Recognition of a putative pre-16S rRNA nuclease by a nanobody

A tryptophan on one strand of the target is the landmark of this site, which takes in neighbouring strands, loops and a helix. The target is a putative pre-16S rRNA nuclease from Alphaproteobacteria, possibly a single domain of it, and the binder is a nanobody. Nothing here is measured: structures and effects on binding are all computed.

Target sequence: MRQTLSPGDRVIGIDFGDRKIGLAISDGLRTVASPIETLVRGKRFADDVPRLREVFAERDVKAIVLGWPLQMDGTPGPRCQATIAFARNLRTLAGIDLPTLLWDERLTSSMVEKFLIGEMDMTRGKRRKIVDQMAAVVILQSALDAL

Starting nanobody: QVQLQESGGGLVQAGGSLTLSCAVSGLTFSLYVMGWFRQAPGKEREFVAAISSSGGSTYYTDSVKGRFTISRDNAKNTVFLQMNSLKPEDTAVYYCAASRIVIANYKHWDLVVDYWGQGTQVTVSS

Structure prediction before any mutation:
């Protein structure tokens, strides 16, 4: 993964959920992750393709980090299978043919939500949107830190 | 269509060496992470090693680190596994694999495999 990247190349982090897709972007030095947006999923993957293509095309993206949602006991579950299917669909159905890392990131959404409840007085809707965006950032940042 | 053809397997004494090769056709080799898996009798297929599409990064399961070396030649569309200091527990069918998706879990590596080879038997006698 690292050896295929040049200075200035960016990495997108993805938190793939049942209803939403959280997106984050690295800087050109790949040291800091920041949020892009949270996509509300359509009924089919094909409904999401136009927006996914726009997000990737607006940025010089060379790799994907996608959260790999192991169960609390460390084993893969149904969400891991859905995540693999999403990663394959990006390539085969959206034409986003980039090297992809499935990264083990547990507790990201619940940790962020607990912080926001305890430290910020935010509405449920606002809190949910921020939590989704921050989960993708945590996924990407933890991968960048391990490089 | 896509073909992954392993060669170089055989019988070897413990402490010996073998080099496995995998010739790949029908895909754009330079875009794929290449890897080796193995399956011992009565066990599940397990990850052994992988090499990035450029060859710049290599990944190994703990039991083979320091003994096995994965390499690739993108001009020849071939991936290699140099196996040194072989042990009886290395006895297995070894499979070549091609992937676009790497899995990482705190020092544990795996691949989401797109294409498998047919396998080559490696037998290490004690």
């Amino acid at each position: 993964m690292r050896q295929t990247l040049s200075p200035g190349d960016r990495v997108i982090g993805i938190d793939f959920g049942d209803r939403k897709i959280g997106l984050a972007i690295s800087d050109g030095l790949r040291t800091v992750a920041s949020p892009i947006e949270t996509l509300v999923r359509g009924k089919r993957f094909a409904d999401d393709v136009p927006r996914l293509r726009e997000v990737f095309a607006e940025r010089d993206v060379k790799a994907i980090v996608l959260g790999w949602p192991l169960q609390m006991d460390g084993t893969p579950g149904p969400r891991c299978q859905a995540t693999i299917a999403f990663a394959r669909n990006l390539r085969t159905l959206a034409g986003i043919d980039l090297p992809t890392l499935l990264w083990d990131e547990r507790l990201t959404s619940s940790m962020v939500e607990k912080f926001l409840i305890g430290e910020m007085d935010m509405t449920r809707g606002k809190r949910r949107k921020i939590v989704d965006q921050m989960a993708a950032v945590v996924i990407l940042q933890s991968a960048l830190d391990a490089l | 269509q896509v073909q992954l053809q392993e060669s170089g397997g055989g019988l070897v004494q413990a402490g010996g060496s073998l080099t496995l090769s995998c010739a790949v056709s029908g895909l754009t080799f330079s875009l794929y992470v290449m890897g080796w898996f193995r399956q011992a009798p009565g066990k599940e297929r397990e990850f052994v090693a992988a090499i990035s599409s450029s060859g710049g990064s290599t990944y190994y399961t703990d039991s083979v680190k320091g003994r096995f070396t994965i390499s690739r030649d993108n001009a020849k569309n071939t991936v290699f596994l140099q196996m040194n200091s072989l042990k009886p527990e290395d006895t297995a069918v070894y499979y070549c694999a091609a992937s676009r998706i790497v899995i990482a879990n705190y020092k544990h590596w795996d691949l989401v495999v797109d294409y498998w080879g047919q396998g080559t038997q490696v037998t290490v006698s004690s």

Residues are numbered sequentially along each chain, not by an antibody scheme. At the outset, the binder's CDR3 loop pairs backbone to backbone with the target strand running from Thr100 to Trp103. Binder Ile103 rests against the landmark, target Trp68, while binder Arg100 and Asp114 form salt bridges with target Asp97 and Arg91, respectively. Each variant carries two binder mutations, made on the current lead and compared with it, so neither can usually be assigned the result alone.

Variant 1. Introducing Arg100→Ile and Tyr106→Arg into CDR3 decreases predicted affinity. Binder Arg100 offers target Asp97 both a salt bridge and a hydrogen bond to its backbone, and isoleucine's side chain can supply neither. Binder Tyr106 has no stable contact to lose. The variant cannot be placed reliably, so the missing charge is only a likely cause.

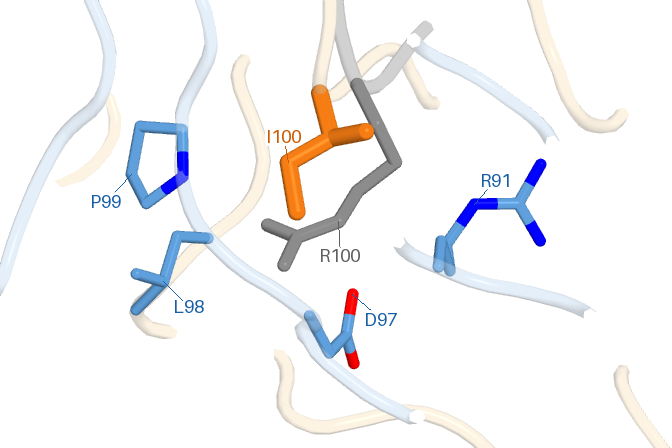
Arg100→Ile beside target Arg91, Asp97, Leu98 and Pro99, with the old side chain gray, the new one orange and target residues blue. In every panel, a dashed line is a polar contact in that particular model; the description keeps to bonds found in a majority of the models.

Variant 2. Tyr59→Lys with Ile103→Val signals a large loss of predicted affinity. Binder Tyr59, in CDR2, only grazes target Met1, whereas Ile103 lies against target Trp68 and Leu102. Valine is one carbon shorter and may underfill that hydrophobic patch, though no dependable structure emerges to show it.

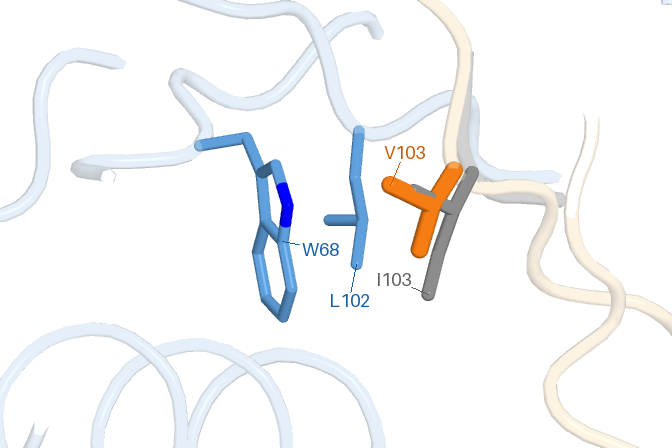
Ile103→Val with target Trp68 and Leu102.

Variant 3. Together, Ile103→Leu and Ala104→Leu give an affinity that is compromised in the model. The first preserves side-chain volume; the second adds bulk where binder Ala104 meets target Trp103 and hydrogen-bonds through its backbone. Crowding is conceivable, but the binding mode is uncertain.

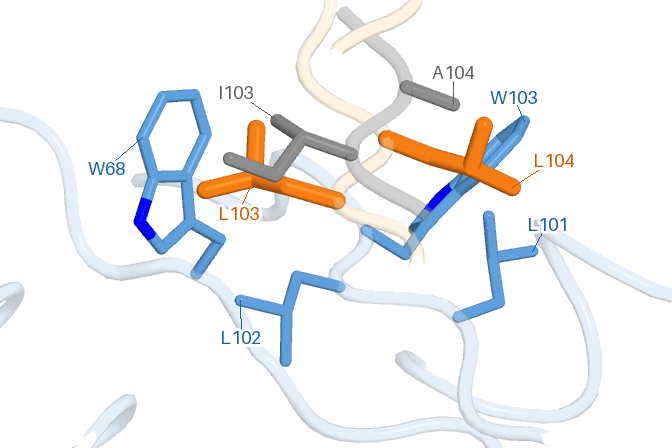
Ile103→Leu and Ala104→Leu laid onto the earlier design's pose, with target Trp68, Leu101, Leu102 and Trp103.

Variant 4. With Ile101→Glu and Asp114→Arg in place, the binder is expected to bind less well. One mutation puts a charge where isoleucine touches target Ala87, Thr100 and Leu102. The other replaces the acidic partner of target Arg91 with a like charge. Either could be costly, and the model finds no convincing arrangement.

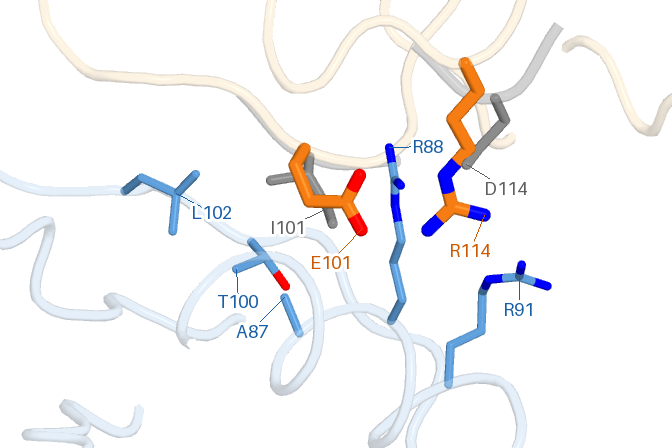
Ile101→Glu and Asp114→Arg with target Ala87, Arg88, Arg91, Thr100 and Leu102.

Variant 5. Carrying Val102→Thr and Ile103→Leu, the binder outperforms the current lead in predicted affinity. Threonine, similar in shape to valine and well suited to strands, keeps the backbone bonds to target Thr100 and Leu102 and the contact with Leu101. Leucine still covers target Trp68 and Leu102. Elsewhere, binder His108 gains a hydrogen bond to the backbone of target Gly74 and contact with Pro76, and binder Leu111 reaches target Trp68. Binder Ile101 loses some packing and Ala104 a backbone bond, so the benefit may lie in a resettling of the loop. Both mutations are carried forward. Leucine at 103 is evidently acceptable, which turns suspicion in variant 3 toward position 104.

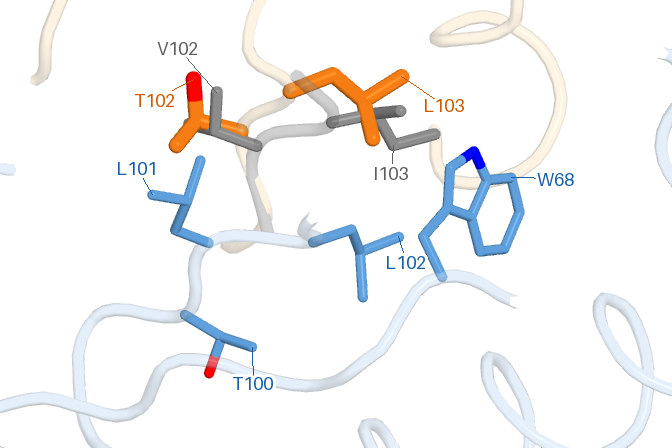
Val102→Thr and Ile103→Leu with target Trp68, Thr100, Leu101 and Leu102.

Variant 6. As for Ser57→Lys and Arg100→Ser, modelled binding gets worse. Binder residue 57, in CDR2, only brushes target Gln3 in either form. Serine at 100 makes a backbone bond to target Thr100 but gives up the arginine's hold on Asp97 and its packing against Arg91. Binder Leu103 and Leu111 also leave target Trp68, suggesting a wider loosening.

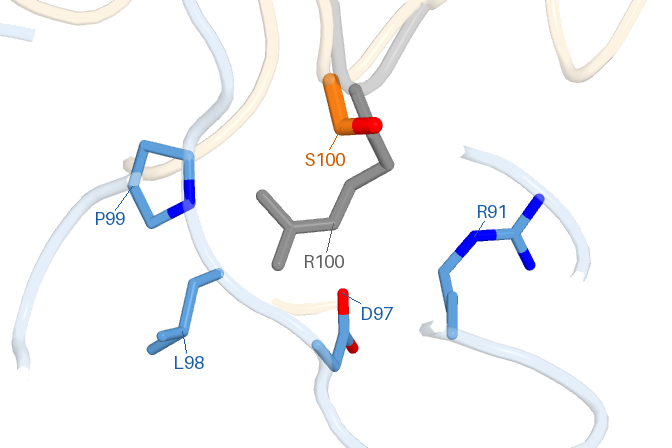
Arg100→Ser with target Arg91, Asp97, Leu98 and Pro99.

Variant 7. Introducing Ala104→Tyr and Val113→Trp sharply decreases predicted affinity. Aromatic rings replace an alanine touching target Trp103 and a valine whose backbone bonds to target Arg88. No reliable complex results, although poor tolerance of bulk at 104 would agree with variant 3.

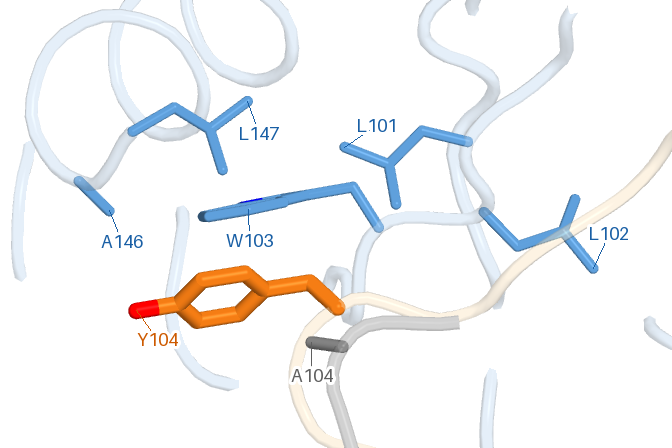
Ala104→Tyr with target Leu101, Leu102, Trp103, Ala146 and Leu147.

Variant 8. Leu31→Arg with Gly56→Ser signals a gain in predicted affinity. In CDR1, a leucine that scarcely reaches target Asp97 becomes an arginine that forms a salt bridge with it, giving that acid a second positive partner. In CDR2, glycine's backbone bond to target Gln3 gives way to a serine that both hydrogen-bonds to it and packs against it. Binder Ile101 regains target Thr100, while binder Leu111 leaves target Trp68. This variant becomes the current lead.

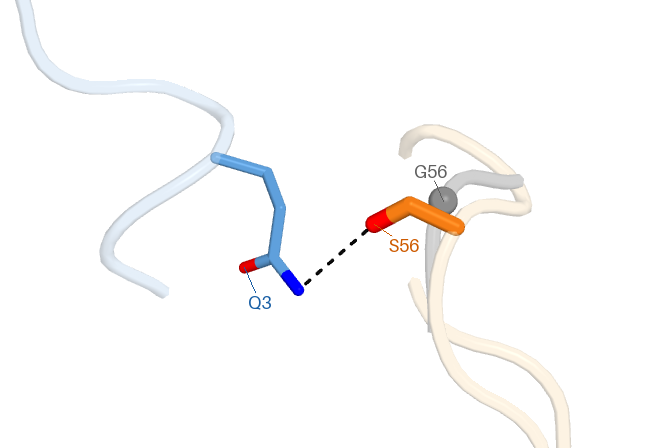
Gly56→Ser with target Gln3.

Variant 9. Together, Arg100→Lys and His108→Phe give a computed affinity that is severely compromised. Lysine keeps the salt bridge to target Asp97 but loses the hydrogen bonds to the backbones of Asp97 and Thr100, and binder Arg31 loses its own bridge. Phenylalanine still touches target Pro76 but has no ring nitrogen to bond with Gly74. Conserving charge at one position and a ring at the other appears insufficient.

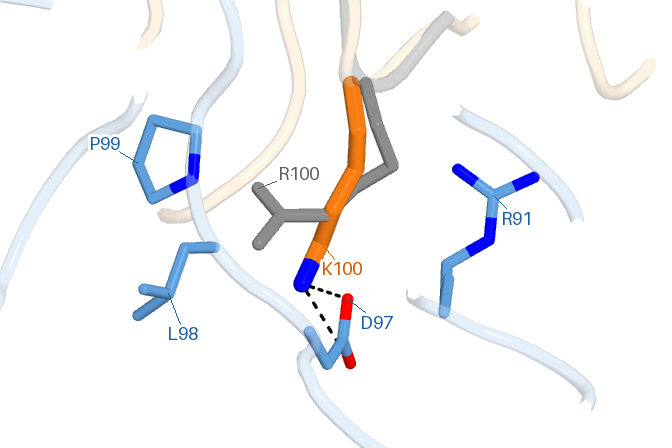
Arg100→Lys with target Arg91, Asp97, Leu98 and Pro99.

Variant 10. With Ser56→Ile and Leu111→Gln in place, the binder is expected to bind far less well. Isoleucine touches target Gln3 without serine's hydrogen bond. Glutamine stays against target Pro76 and adds a bond to Gln81, but binder Arg100 and Ile101 both lose contacts with target Thr100. The new polar bond apparently cannot offset these losses.

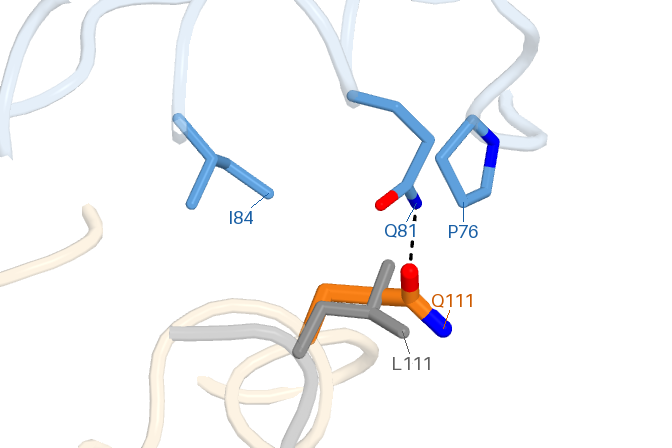
Leu111→Gln with target Pro76, Gln81 and Ile84.

Variant 11. Carrying Ser56→Gly and His108→Leu, the binder underperforms the current lead in predicted affinity. The restored glycine makes no lasting contact with target Gln3. Leucine trades target Gly74 and Pro76 for Leu70, and binder Leu111 returns to target Trp68. Two hydrogen bonds are thus exchanged largely for nonpolar contact, seemingly at a net cost.

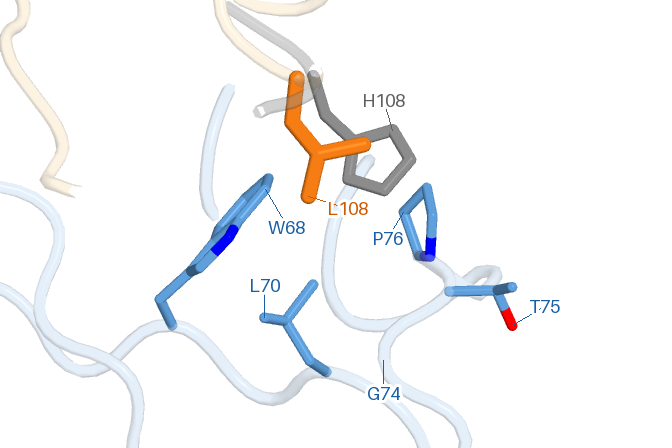
His108→Leu with target Trp68, Leu70, Gly74, Thr75 and Pro76.

Variant 12. As for Ser53→Tyr and Ile101→Leu, modelled binding weakens. Tyrosine reaches target Pro99 from CDR2, where serine only skims Thr4, and leucine adds target Ala87 to its contacts with Thr100 and Leu102. Yet binder Arg100 loses its backbone bond to target Thr100. The added packing does not explain the result; disturbed strand pairing might.

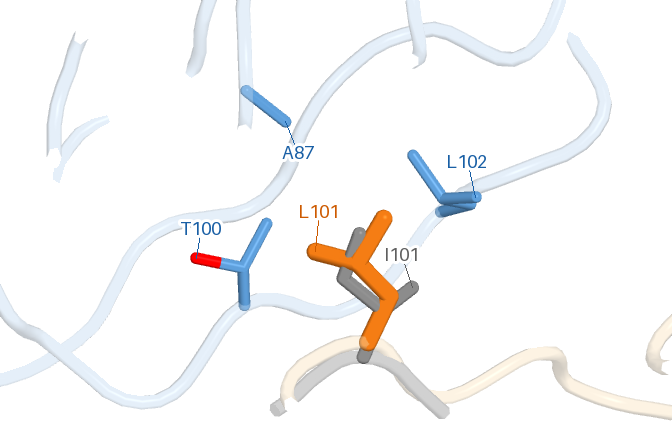
Ile101→Leu with target Ala87, Thr100 and Leu102.

Variant 13. Introducing Arg100→Lys and Ile101→Leu greatly decreases predicted affinity. Leucine again reaches target Ala87. Lysine again keeps the salt bridge but loses the bonds to the backbones of target Asp97 and Thr100, and its charge sits close to target Arg91. Both lysine variants suggest that arginine's broad guanidinium group, with its several donors, matters beyond its charge.

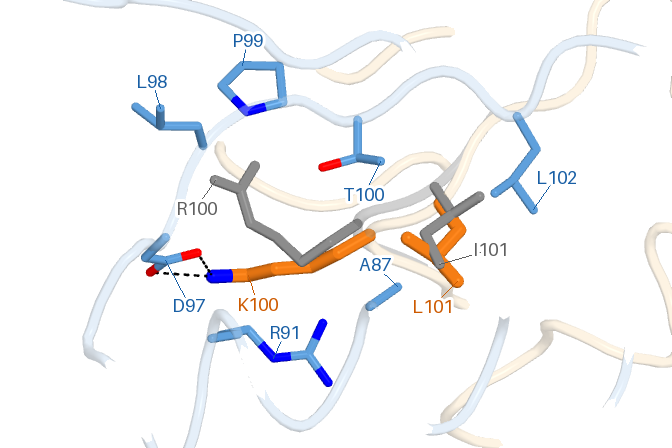
Arg100→Lys and Ile101→Leu with target Ala87, Arg91, Asp97, Leu98, Pro99, Thr100 and Leu102.

Variant 14. Ser56→His with Ile101→Arg signals a steep fall in predicted affinity. A ring replaces the small hydroxyl side chain at target Gln3, and a long cation replaces the isoleucine against target Thr100 and Leu102. As in variant 4, a charge at 101 accompanies an unresolved binding mode, hinting that this position needs to stay nonpolar.

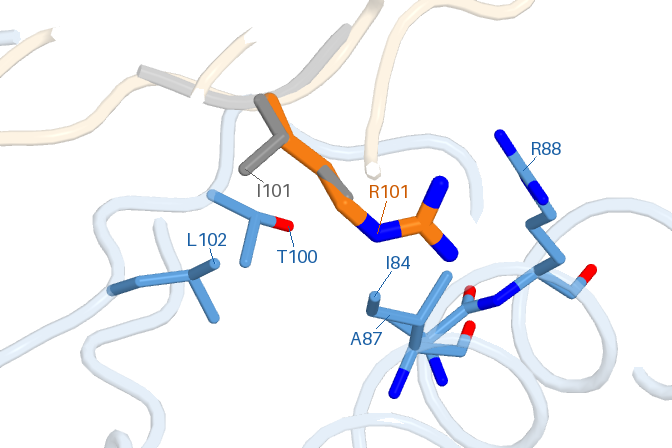
Ile101→Arg laid onto the earlier design's pose, with target Ile84, Ala87, Arg88, Thr100 and Leu102.

Variant 15. Together, Arg31→Ser and Ser56→Phe give a computed affinity that is reduced. Neither new residue keeps a stable contact, so the CDR1 bridge to target Asp97 and the CDR2 bond to Gln3 both disappear. Binder Arg100 and Ile101 also lose contacts with target Thr100. The result supports the pair gained in variant 8 without separating their contributions.

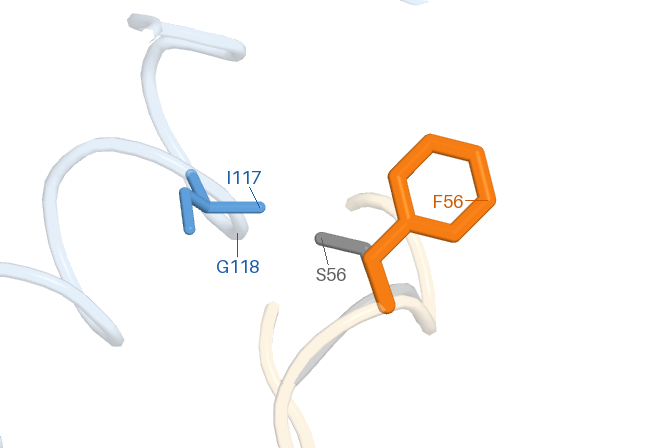
Ser56→Phe, with the old binder laid onto the new pose, beside target Ile117 and Gly118.

Variant 16. With Ser57→His and Ala104→Pro in place, the binder is expected to bind better. In the current lead, binder Ala104 only grazes target Leu101; proline packs against both Leu101 and Trp103, and binder Arg100 gains target Pro99. Proline's compact ring may fill the space and stiffen the loop where leucine and tyrosine seem too large. Histidine gives up serine's hydrogen bond to target Gln3, and binder His108 loses its bond to target Gly74, so neither bond appears essential. Both mutations join the current lead.

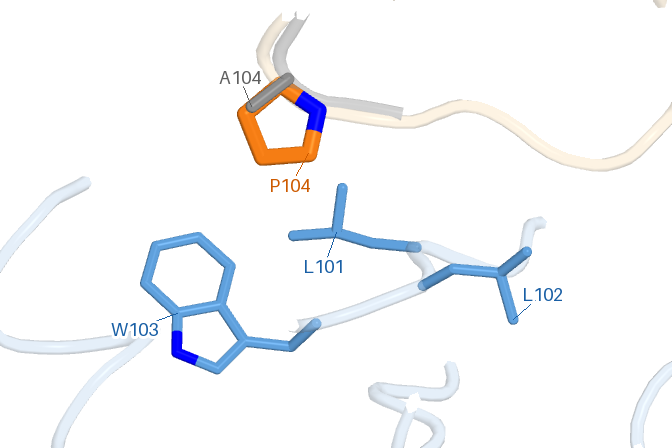
Ala104→Pro with target Leu101, Leu102 and Trp103.

Variant 17. Carrying Arg100→Ser and His108→Arg, the binder falls far short of the current lead in predicted affinity. Arginine at 108 retains contact with target Pro76. Serine at 100 loses the salt bridge, the hydrogen bonds and the close packing along target Arg91 and Asp97 to Pro99, which makes it the likelier cause.

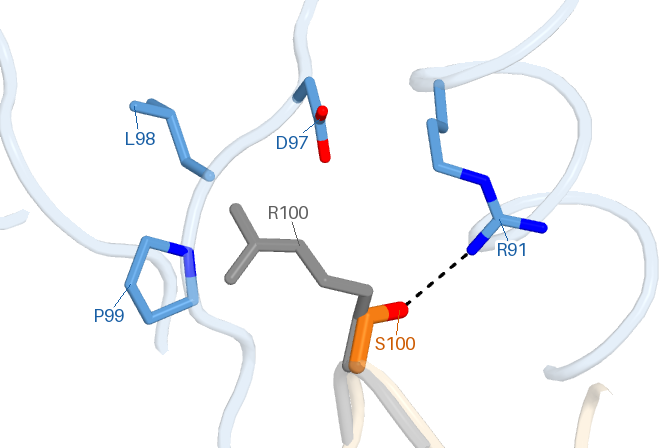
Arg100→Ser with target Arg91, Asp97, Leu98 and Pro99.

The best design overall is variant 16, which carries Leu31→Arg, Gly56→Ser, Ser57→His, Val102→Thr, Ile103→Leu and Ala104→Pro. Its interface is modelled with confidence, and its predicted binding is far better than that of the starting nanobody.

Final nanobody: QVQLQESGGGLVQAGGSLTLSCAVSGLTFSRYVMGWFRQAPGKEREFVAAISSSGSHTYYTDSVKGRFTISRDNAKNTVFLQMNSLKPEDTAVYYCAASRITLPNYKHWDLVVDYWGQGTQVTVSS

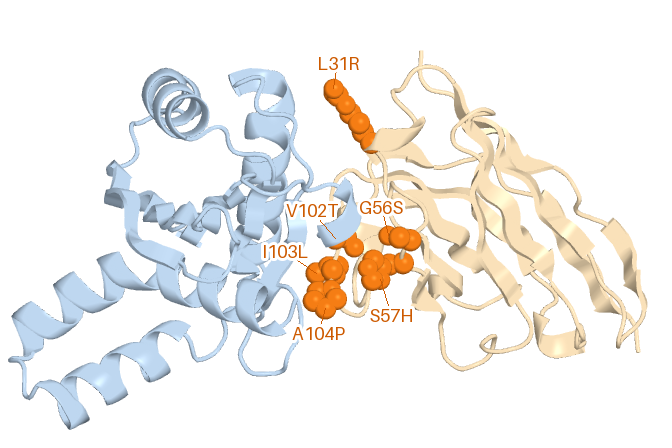
The final complex, with the target pale blue, the binder pale orange and the side chains that differ from the start as orange spheres.

For this target, the predictions favor a CDR3 that pairs with the strand at target Thr100 and Leu102 and carries closely fitted side chains. On the binder, these are isoleucine at 101, threonine at 102, leucine at 103 against target Trp68, and proline at 104 against target Leu101 and Trp103. They favor arginines at binder positions 100 and 31 around target Asp97, and a small hydrogen-bonding serine at 56 for target Gln3. Completing the interface, binder His108 and Leu111 cover target Pro76, binder Val112 meets target Ile84, and binder Asp114 pairs with target Arg88 and Arg91.

The predictions disfavor replacing binder Arg100, even with lysine, as well as charge at 101, a shorter side chain at 103, bulk at 56 or 104, and charge reversal at 114. These preferences are inferred from paired mutations. Across them, added contacts rarely appear to compensate for disturbing the strand pairing or the hold on target Asp97.